# Reading a minibinder interface, side chain by side chain

The target is UPF0297 protein AMS66_01440.

Target sequence: MDSMDKTVKFNVKADEQEASSKEILLTVYDALVDKEYNPINQIVGYLISGDPAYIPRHNNARSLVRKKERDELIEELVRSYLANHR

Starting minibinder: SNKAEVIRMFRKLGEVVVEEIAANAAAGEGEDKPDDVPPMTQRQVDRFLARISRWLDENPDLILANQ

The predicted pose of the binder on its target:
Amino acid sequence: MDSMDKTVKFNVKADEQEASSKEILLTVYDALVDKEYNPINQIVGYLISGDPAYIPRHNNARSLVRKKERDELIEELVRSYLANHR
Amino acid sequence: SNKAEVIRMFRKLGEVVVEEIAANAAAGEGEDKPDDVPPMTQRQVDRFLARISRWLDENPDLILANQ
Repeated sequence: MDSMDKTVKFNVKADEQEASSKEILLTVYDALVDKEYNPINQIVGYLISGDPAYIPRHNNARSLVRKKERDELIEELVRSYLANHR
Repeated sequence: SNKAEVIRMFRKLGEVVVEEIAANAAAGEGEDKPDDVPPMTQRQVDRFLARISRWLDENPDLILANQ
């Protein structure tokens, strides 16, 4: 441990709304796996419908996913998909 | 084209979500149920795809950024 980012920086940043769209999506993904959902289906359902009920409250995932506009989350996914398919 | 690929990706994902949510609701699956999530319909997917298509038309840099 030893890692400074592990003890102070990463926790404070995650709580301060400066989490990137990527960090939010990954944290929400992990919460969905923890609750034994198919995380892709639930995330896609949220993005398509705008209904936050697709995301469980576990680990504050529902609050985290609402910290960004859906368009910002969609943009992150589109950019990542296109970068990986070129 | 990149636009067509993005649309195909979301259409395929939406079709899967529609089928799985309907199947899970019928079977009573979902041990820690989401808060009464309504079934996703194909009409919702089609409206979303139209929104994405318009969004990509308005933001061509998203498509060109991958080259």

All structures and binding effects described here are computed predictions, not measurements.

## Design 1

Would glutamate in place of the binder's Asp35, leucine in place of Val37 and tyrosine in place of Phe48 strengthen its grip?

Result: No, the predicted grip weakens. The starting sequence remains the template, the best design so far, on which each new variant is built.

In the template, Phe48 on the second helix sits against target Leu47, Ile48 and Ile74, while Val37 in the loop meets target Tyr54. The variant has no reliable bound structure. Tyrosine may push a hydroxyl into a greasy patch, but the loop substitutions could also contribute.

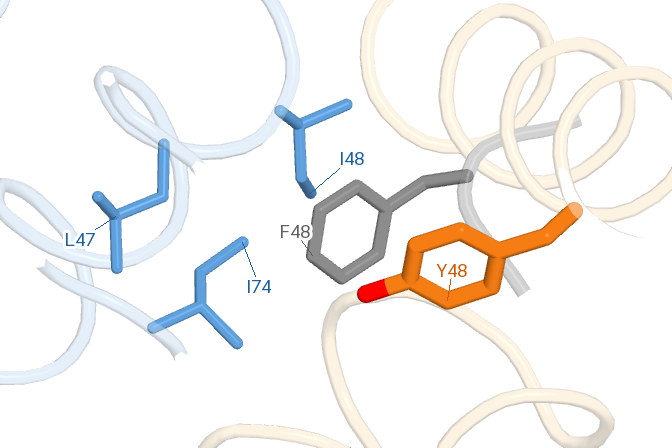
Tyrosine (orange) in place of binder Phe48 (gray), with target Leu47, Ile48 and Ile74 in blue. In every panel, a dashed line is a polar contact in that particular model; a bond that most other predictions lack is treated as absent in the text.

## Design 2

Do aspartate in place of Glu20 and asparagine in place of Asp35 make the binder bind better?

Result: No, it is predicted to bind worse.

Glu20, on the template's first helix, hydrogen-bonds to target Asn41, whereas Asp35 only grazes target Ala53. Aspartate keeps glutamate's charge but is one carbon shorter, so it may fall short of Asn41. The variant's placement is too uncertain to confirm this.

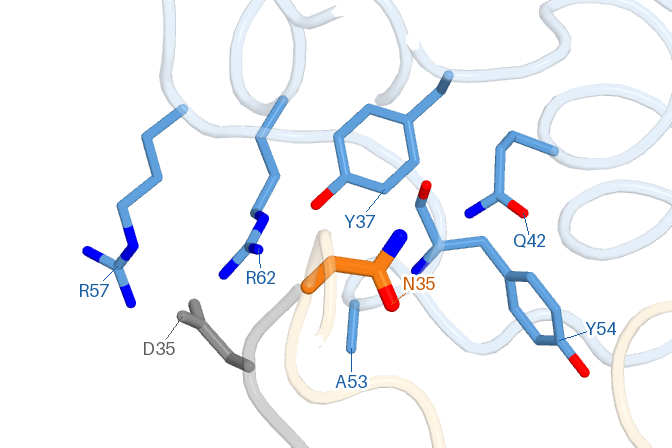
Asparagine in place of binder Asp35, overlaid on the template's pose, with target residues including Tyr37, Ala53 and Tyr54.

## Design 3

Is the binder worse than the template with glutamate in place of Phe10 and phenylalanine in place of Leu13?

Result: Yes, computed binding is worse.

These first-helix positions normally contact target Val78 and Val44, respectively, and the variant finds no convincing fit. Burying a charge and crowding in a ring are both plausible costs.

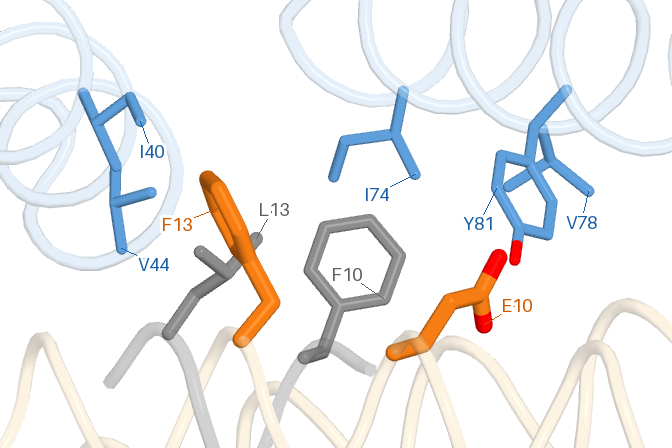
Glutamate and phenylalanine in place of binder Phe10 and Leu13, with target Ile40, Val44, Ile74, Val78 and Tyr81.

## Design 4

Do arginine in place of binder Val16 and glycine in place of Asp32 give the target a stronger partner?

Result: Yes, a far stronger predicted partner. This design becomes the template.

The contacts do little to explain so large a gain. Before and after, position 16 only brushes target Asn41, and position 32 only brushes target Tyr37. Binder Lys33 does now rest on that tyrosine, perhaps because glycine lets the loop adjust, but neither substitution is tested alone.

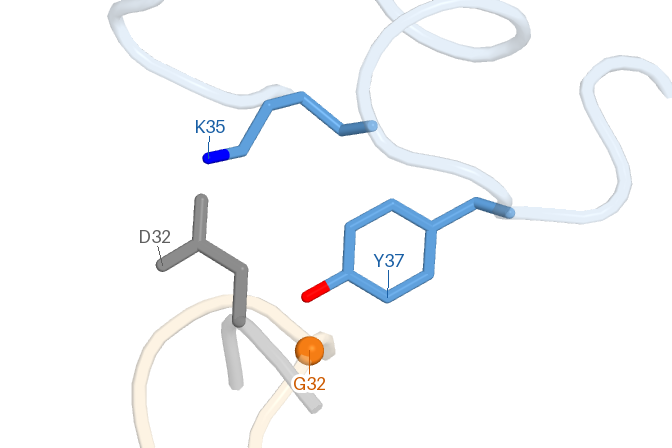
Glycine in place of binder Asp32, with target Lys35 and Tyr37.

## Design 5

Does a binder with methionine in place of Gly14 and arginine in place of Trp55 bind less well than the template?

Result: Yes, it is expected to bind far less well.

Trp55 on the second helix covers target Ile74, Glu75 and Val78, and Gly14 on the first lies near target Val44 and Ile48. No dependable complex emerges for the variant. Arginine may be a poor stand-in for aromatic packing, and methionine may lack room.

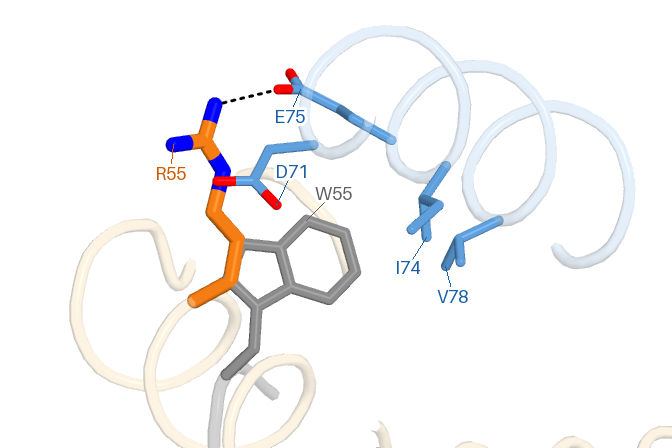
Arginine in place of binder Trp55, with target Asp71, Ile74, Glu75 and Val78.

## Design 6

Would arginine in place of Glu5, leucine in place of Asp35 and phenylalanine in place of Gln44 tighten the binder's grip?

Result: No, the modelled grip weakens.

Arg5 gains a hydrogen bond to the backbone of target His85 but brings its positive charge close to target Arg86. Leu35 settles on target Tyr37 while binder Lys33 and Pro34 lose it, and Phe44 hardly reaches the target. Repulsion and lost loop contacts may outweigh the gains.

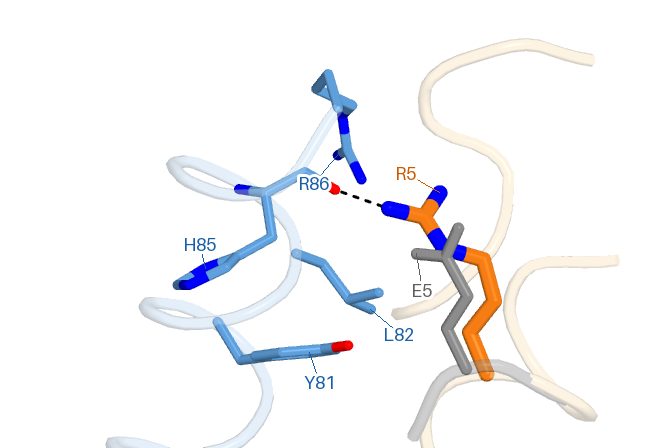
Arginine in place of binder Glu5, with target Tyr81, Leu82, His85 and Arg86.

## Design 7

Do phenylalanine in place of Val6 and tyrosine in place of Gly32 improve the binder?

Result: No, predicted binding is far worse.

Val6 on the first helix nestles against target Val78 and Leu82, where a ring may be too large. Tyrosine could also restrict the loop. Without a trustworthy bound structure, both explanations stay open.

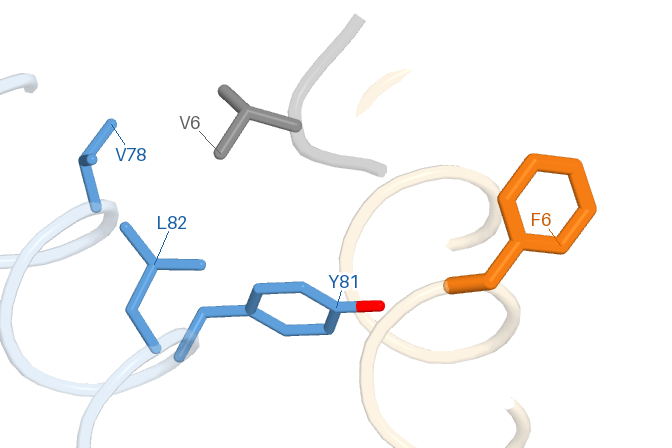
Phenylalanine in place of binder Val6, overlaid on the template's pose, with target Val78, Tyr81 and Leu82.

## Design 8

Is the binder worse with methionine in place of Phe10 and glycine in place of Phe48?

Result: Yes, its computed binding is far worse.

The template's two rings converge on target Ile74, with Phe10 also reaching target Val78 and Phe48 reaching target Ile48. The variant cannot be placed reliably. Losing both rings probably hollows out the hydrophobic center, and glycine may also loosen the second helix.

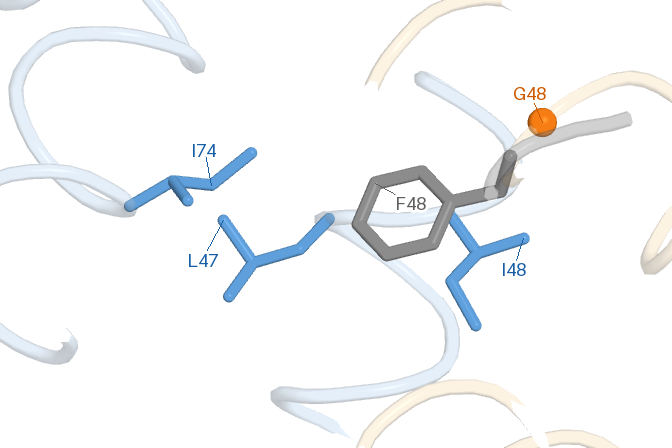
Glycine in place of binder Phe48, with target Leu47, Ile48 and Ile74.

## Design 9

Does the target gain a stronger partner with phenylalanine in place of binder Met9 and glutamate in place of Lys33?

Result: No, the prediction is a weaker one.

Phe9 keeps methionine's contact with target Tyr81, and Glu33 trades packing against target Tyr37 for a salt bridge to target Lys35. Binder Pro38 gains target Ala53, but Pro34 loses target Tyr37 and Phe10 loses target Ile74. The new contacts apparently fail to repay the lost packing.

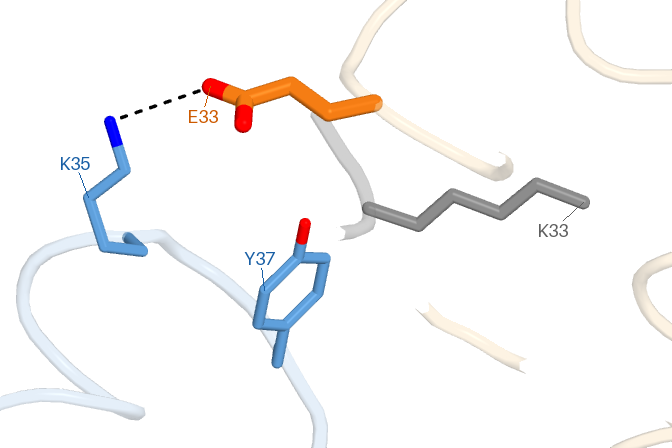
Glutamate in place of binder Lys33, with target Lys35 and Tyr37.

## Design 10

Does a binder with alanine in place of Asn2, glutamate in place of Lys33 and proline in place of Val37 bind less well?

Result: No, it is predicted to bind about as well. The template stays.

Pro37 keeps target Tyr54 and adds Ala53. Meanwhile, Ala2 only skims target Leu82, binder positions 33 and 34 let go of target Tyr37, and binder Leu62 loses target Glu75. Glu33 forms no salt bridge this time. Gains and losses seem to cancel.

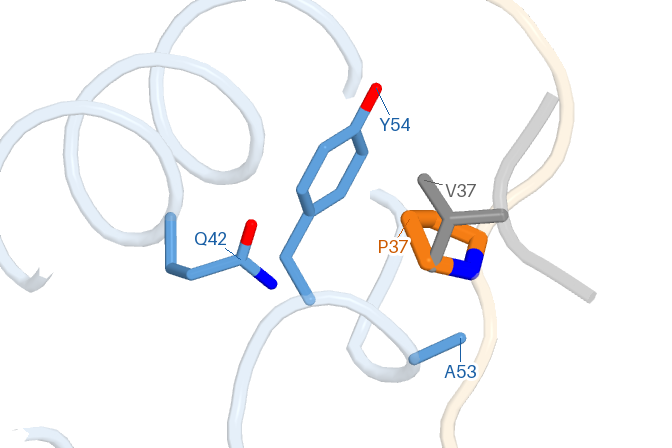
Proline in place of binder Val37, with target Gln42, Ala53 and Tyr54.

## Design 11

Would phenylalanine in place of both Leu13 and Leu56 strengthen the binder's hold?

Result: No, the predicted hold weakens sharply.

In the template, Leu13 touches target Val44, while Leu56 has no lasting target contact. As in design 3, a Phe13 variant lacks a clear binding mode. That suggests limited room, though Phe56 might disturb the binder's own fold.

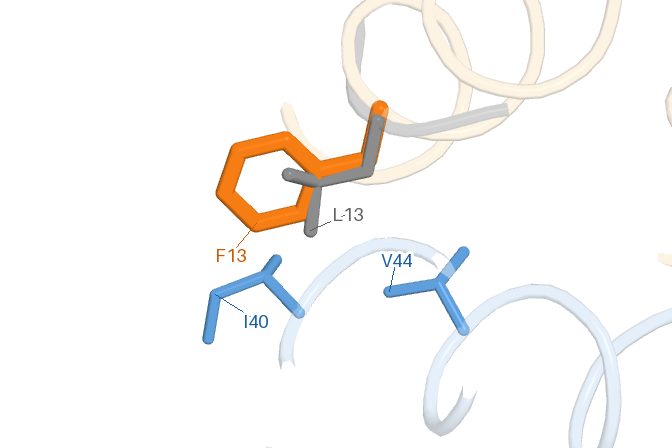
Phenylalanine in place of binder Leu13, with target Ile40 and Val44.

## Design 12

Is the binder worse with arginine in place of Asn24, phenylalanine in place of Trp55 and glutamate in place of Asp61?

Result: No, it is predicted to bind better. All three substitutions enter the template.

Phe55 keeps only target Glu75 from tryptophan's partners, and neither Arg24 nor Glu61 steadily touches the target. Elsewhere, binder Ile21, Met40 and Ile52 gain target Asn41, Ser49 and Val78, respectively, while binder Asn2, Val6 and Phe10 lose target Leu82, Val78 and Ile74. The smaller ring may let the interface resettle, but the credit belongs to the trio.

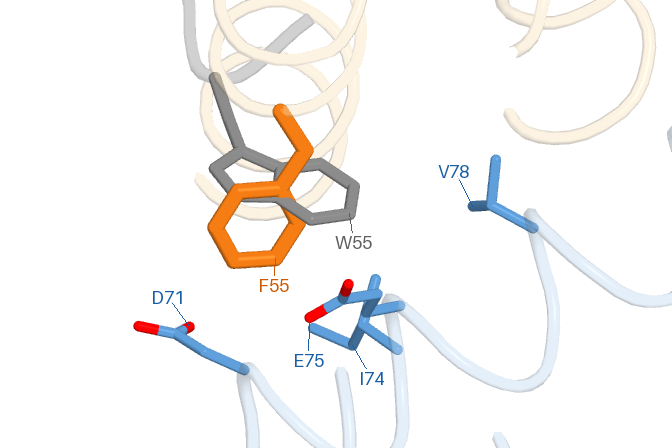
Phenylalanine in place of binder Trp55, with target Asp71, Ile74, Glu75 and Val78.

## Design 13

Do leucine in place of binder Met40 and isoleucine in place of Leu62 make a stronger partner?

Result: Yes, a stronger one by prediction. Both loop substitutions carry forward.

Leu40 retains target Ile48 and Tyr54 but gives up Gly45 and Ser49. Where Leu62 meets only target Arg79, Ile62 also reaches Glu75 and Val78. Binder Asn2 and Val6 recover their lost contacts and Ile63 gains target Leu82, although Ile52 loses target Val78. A closer fit along this target helix may explain the improvement.

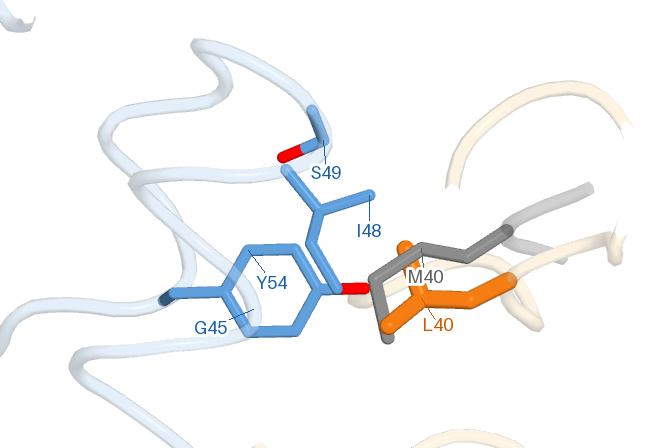
Leucine in place of binder Met40, with target Gly45, Ile48, Ser49 and Tyr54.

## Design 14

Does a binder with tyrosine in place of Leu13 and aspartate in place of Ile52 bind less well?

Result: Yes, modelled binding is far weaker.

Ile52 on the template's second helix lies against target Ile74, an unfriendly neighbor for a charge. Tyrosine again brings a ring to the position facing target Val44. Either could explain why no well-defined complex appears.

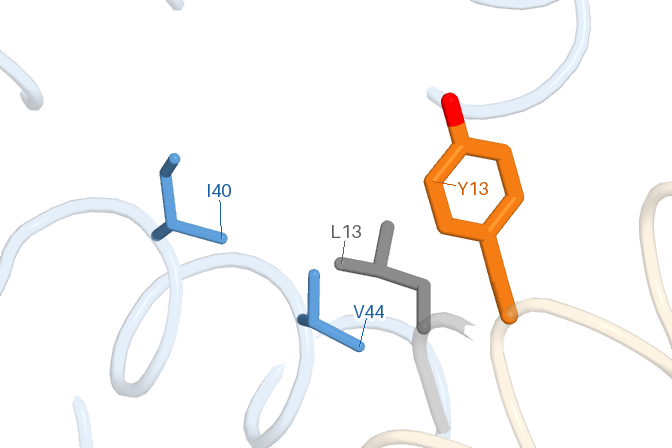
Tyrosine in place of binder Leu13, with target Ile40 and Val44.

## Design 15

Would valine in place of Leu13, leucine in place of Gly32 and asparagine in place of Arg51 strengthen the binder's grip?

Result: No, the expected grip is far weaker.

The template's Arg51 forms a salt bridge with target Asp71, despite the like charge of nearby target Arg70. Asn51 has no steady partner. Val13 still meets target Val44, Leu32 makes only glancing contacts, and binder Phe10 loses target Leu77. The missing bridge, thinner packing and a stiffer loop could all contribute.

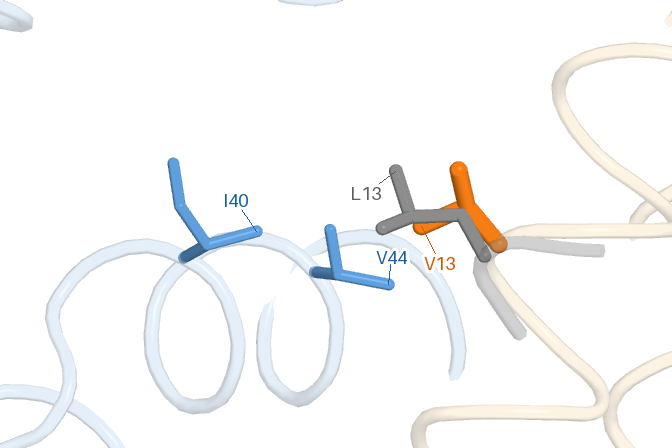
Valine in place of binder Leu13, with target Ile40 and Val44.

## Design 16

Do arginine in place of Phe10 and valine in place of Glu20 make the binder bind better?

Result: No, computed binding drops steeply.

Arginine puts a charge where Phe10 meets target Ile74, Leu77 and Val78, and valine's side chain cannot hydrogen-bond to target Asn41. These likely costs are inferred from the template, since the variant's position is unresolved.

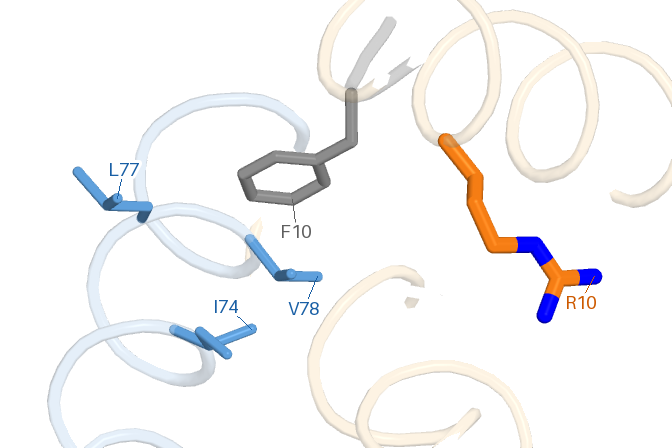
Arginine in place of binder Phe10, overlaid on the template's pose, with target Ile74, Leu77 and Val78.

## Design 17

Is the binder worse with leucine in place of Glu20, methionine in place of Ile52 and aspartate in place of Phe55?

Result: Yes, it is predicted to bind far worse.

The template's Phe55 lies against target Asp71 and Glu75, which would probably repel aspartate. Leucine cannot keep the hydrogen bond to target Asn41, and methionine changes the shape offered to target Ile74. The variant yields no credible bound arrangement.

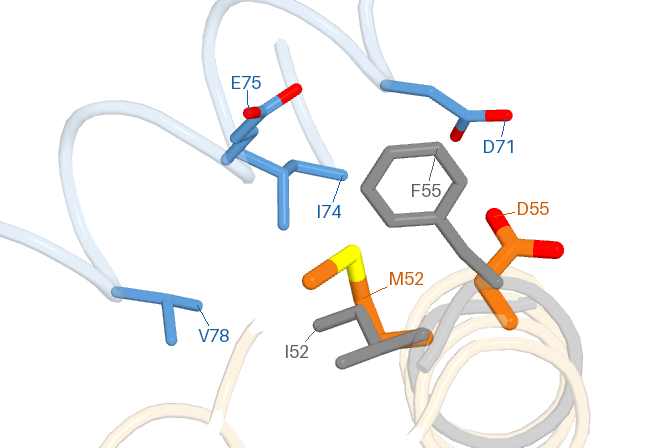
Methionine and aspartate in place of binder Ile52 and Phe55, overlaid on the template's pose, with target Asp71, Ile74, Glu75 and Val78.

## What this target wants

Design 13 is the best overall, with a confidently modelled interface and far better predicted binding than the start. It carries the substitutions to Arg16, Arg24, Gly32, Leu40, Phe55, Glu61 and Ile62.

Final sequence: SNKAEVIRMFRKLGERVVEEIAARAAAGEGEGKPDDVPPLTQRQVDRFLARISRFLDENPEIILANQ

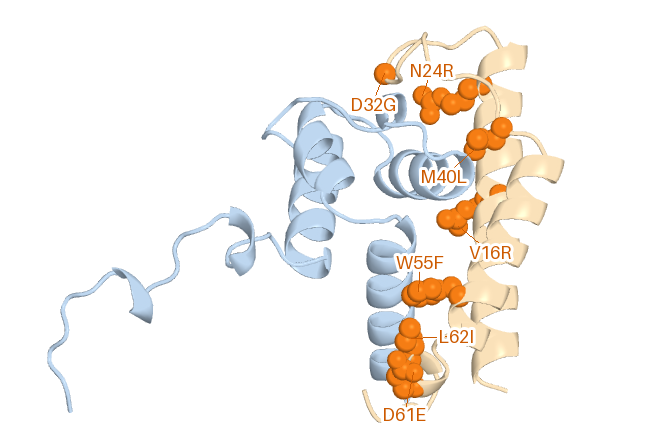
The final complex, with the target pale blue, the binder pale orange and side chains that differ from the start as orange spheres.

The predictions favor a closely fitted hydrophobic center. Binder Phe10, Phe48 and Ile52 gather around target Ile74, with the rings extending to target Leu47, Ile48, Leu77 and Val78. Around them, aliphatic side chains are preferred: Val6 and Ile62 against target Val78, Leu13 against target Val44, and Leu40 against target Ile48 and Tyr54. Position 55 fares best with an aromatic ring.

The favored design also keeps two polar side-chain links, Glu20 to target Asn41 and Arg51 to target Asp71. Its loop has glycine at position 32 and a backbone hydrogen bond from Pro38 to target Tyr54.

Because substitutions always come in groups here, rules for single positions remain inferences. With that limit, the predictions argue against charges at binder positions 10, 52 and 55, rings at 6 and 13, tyrosine or glycine at 48, and giving up either polar link.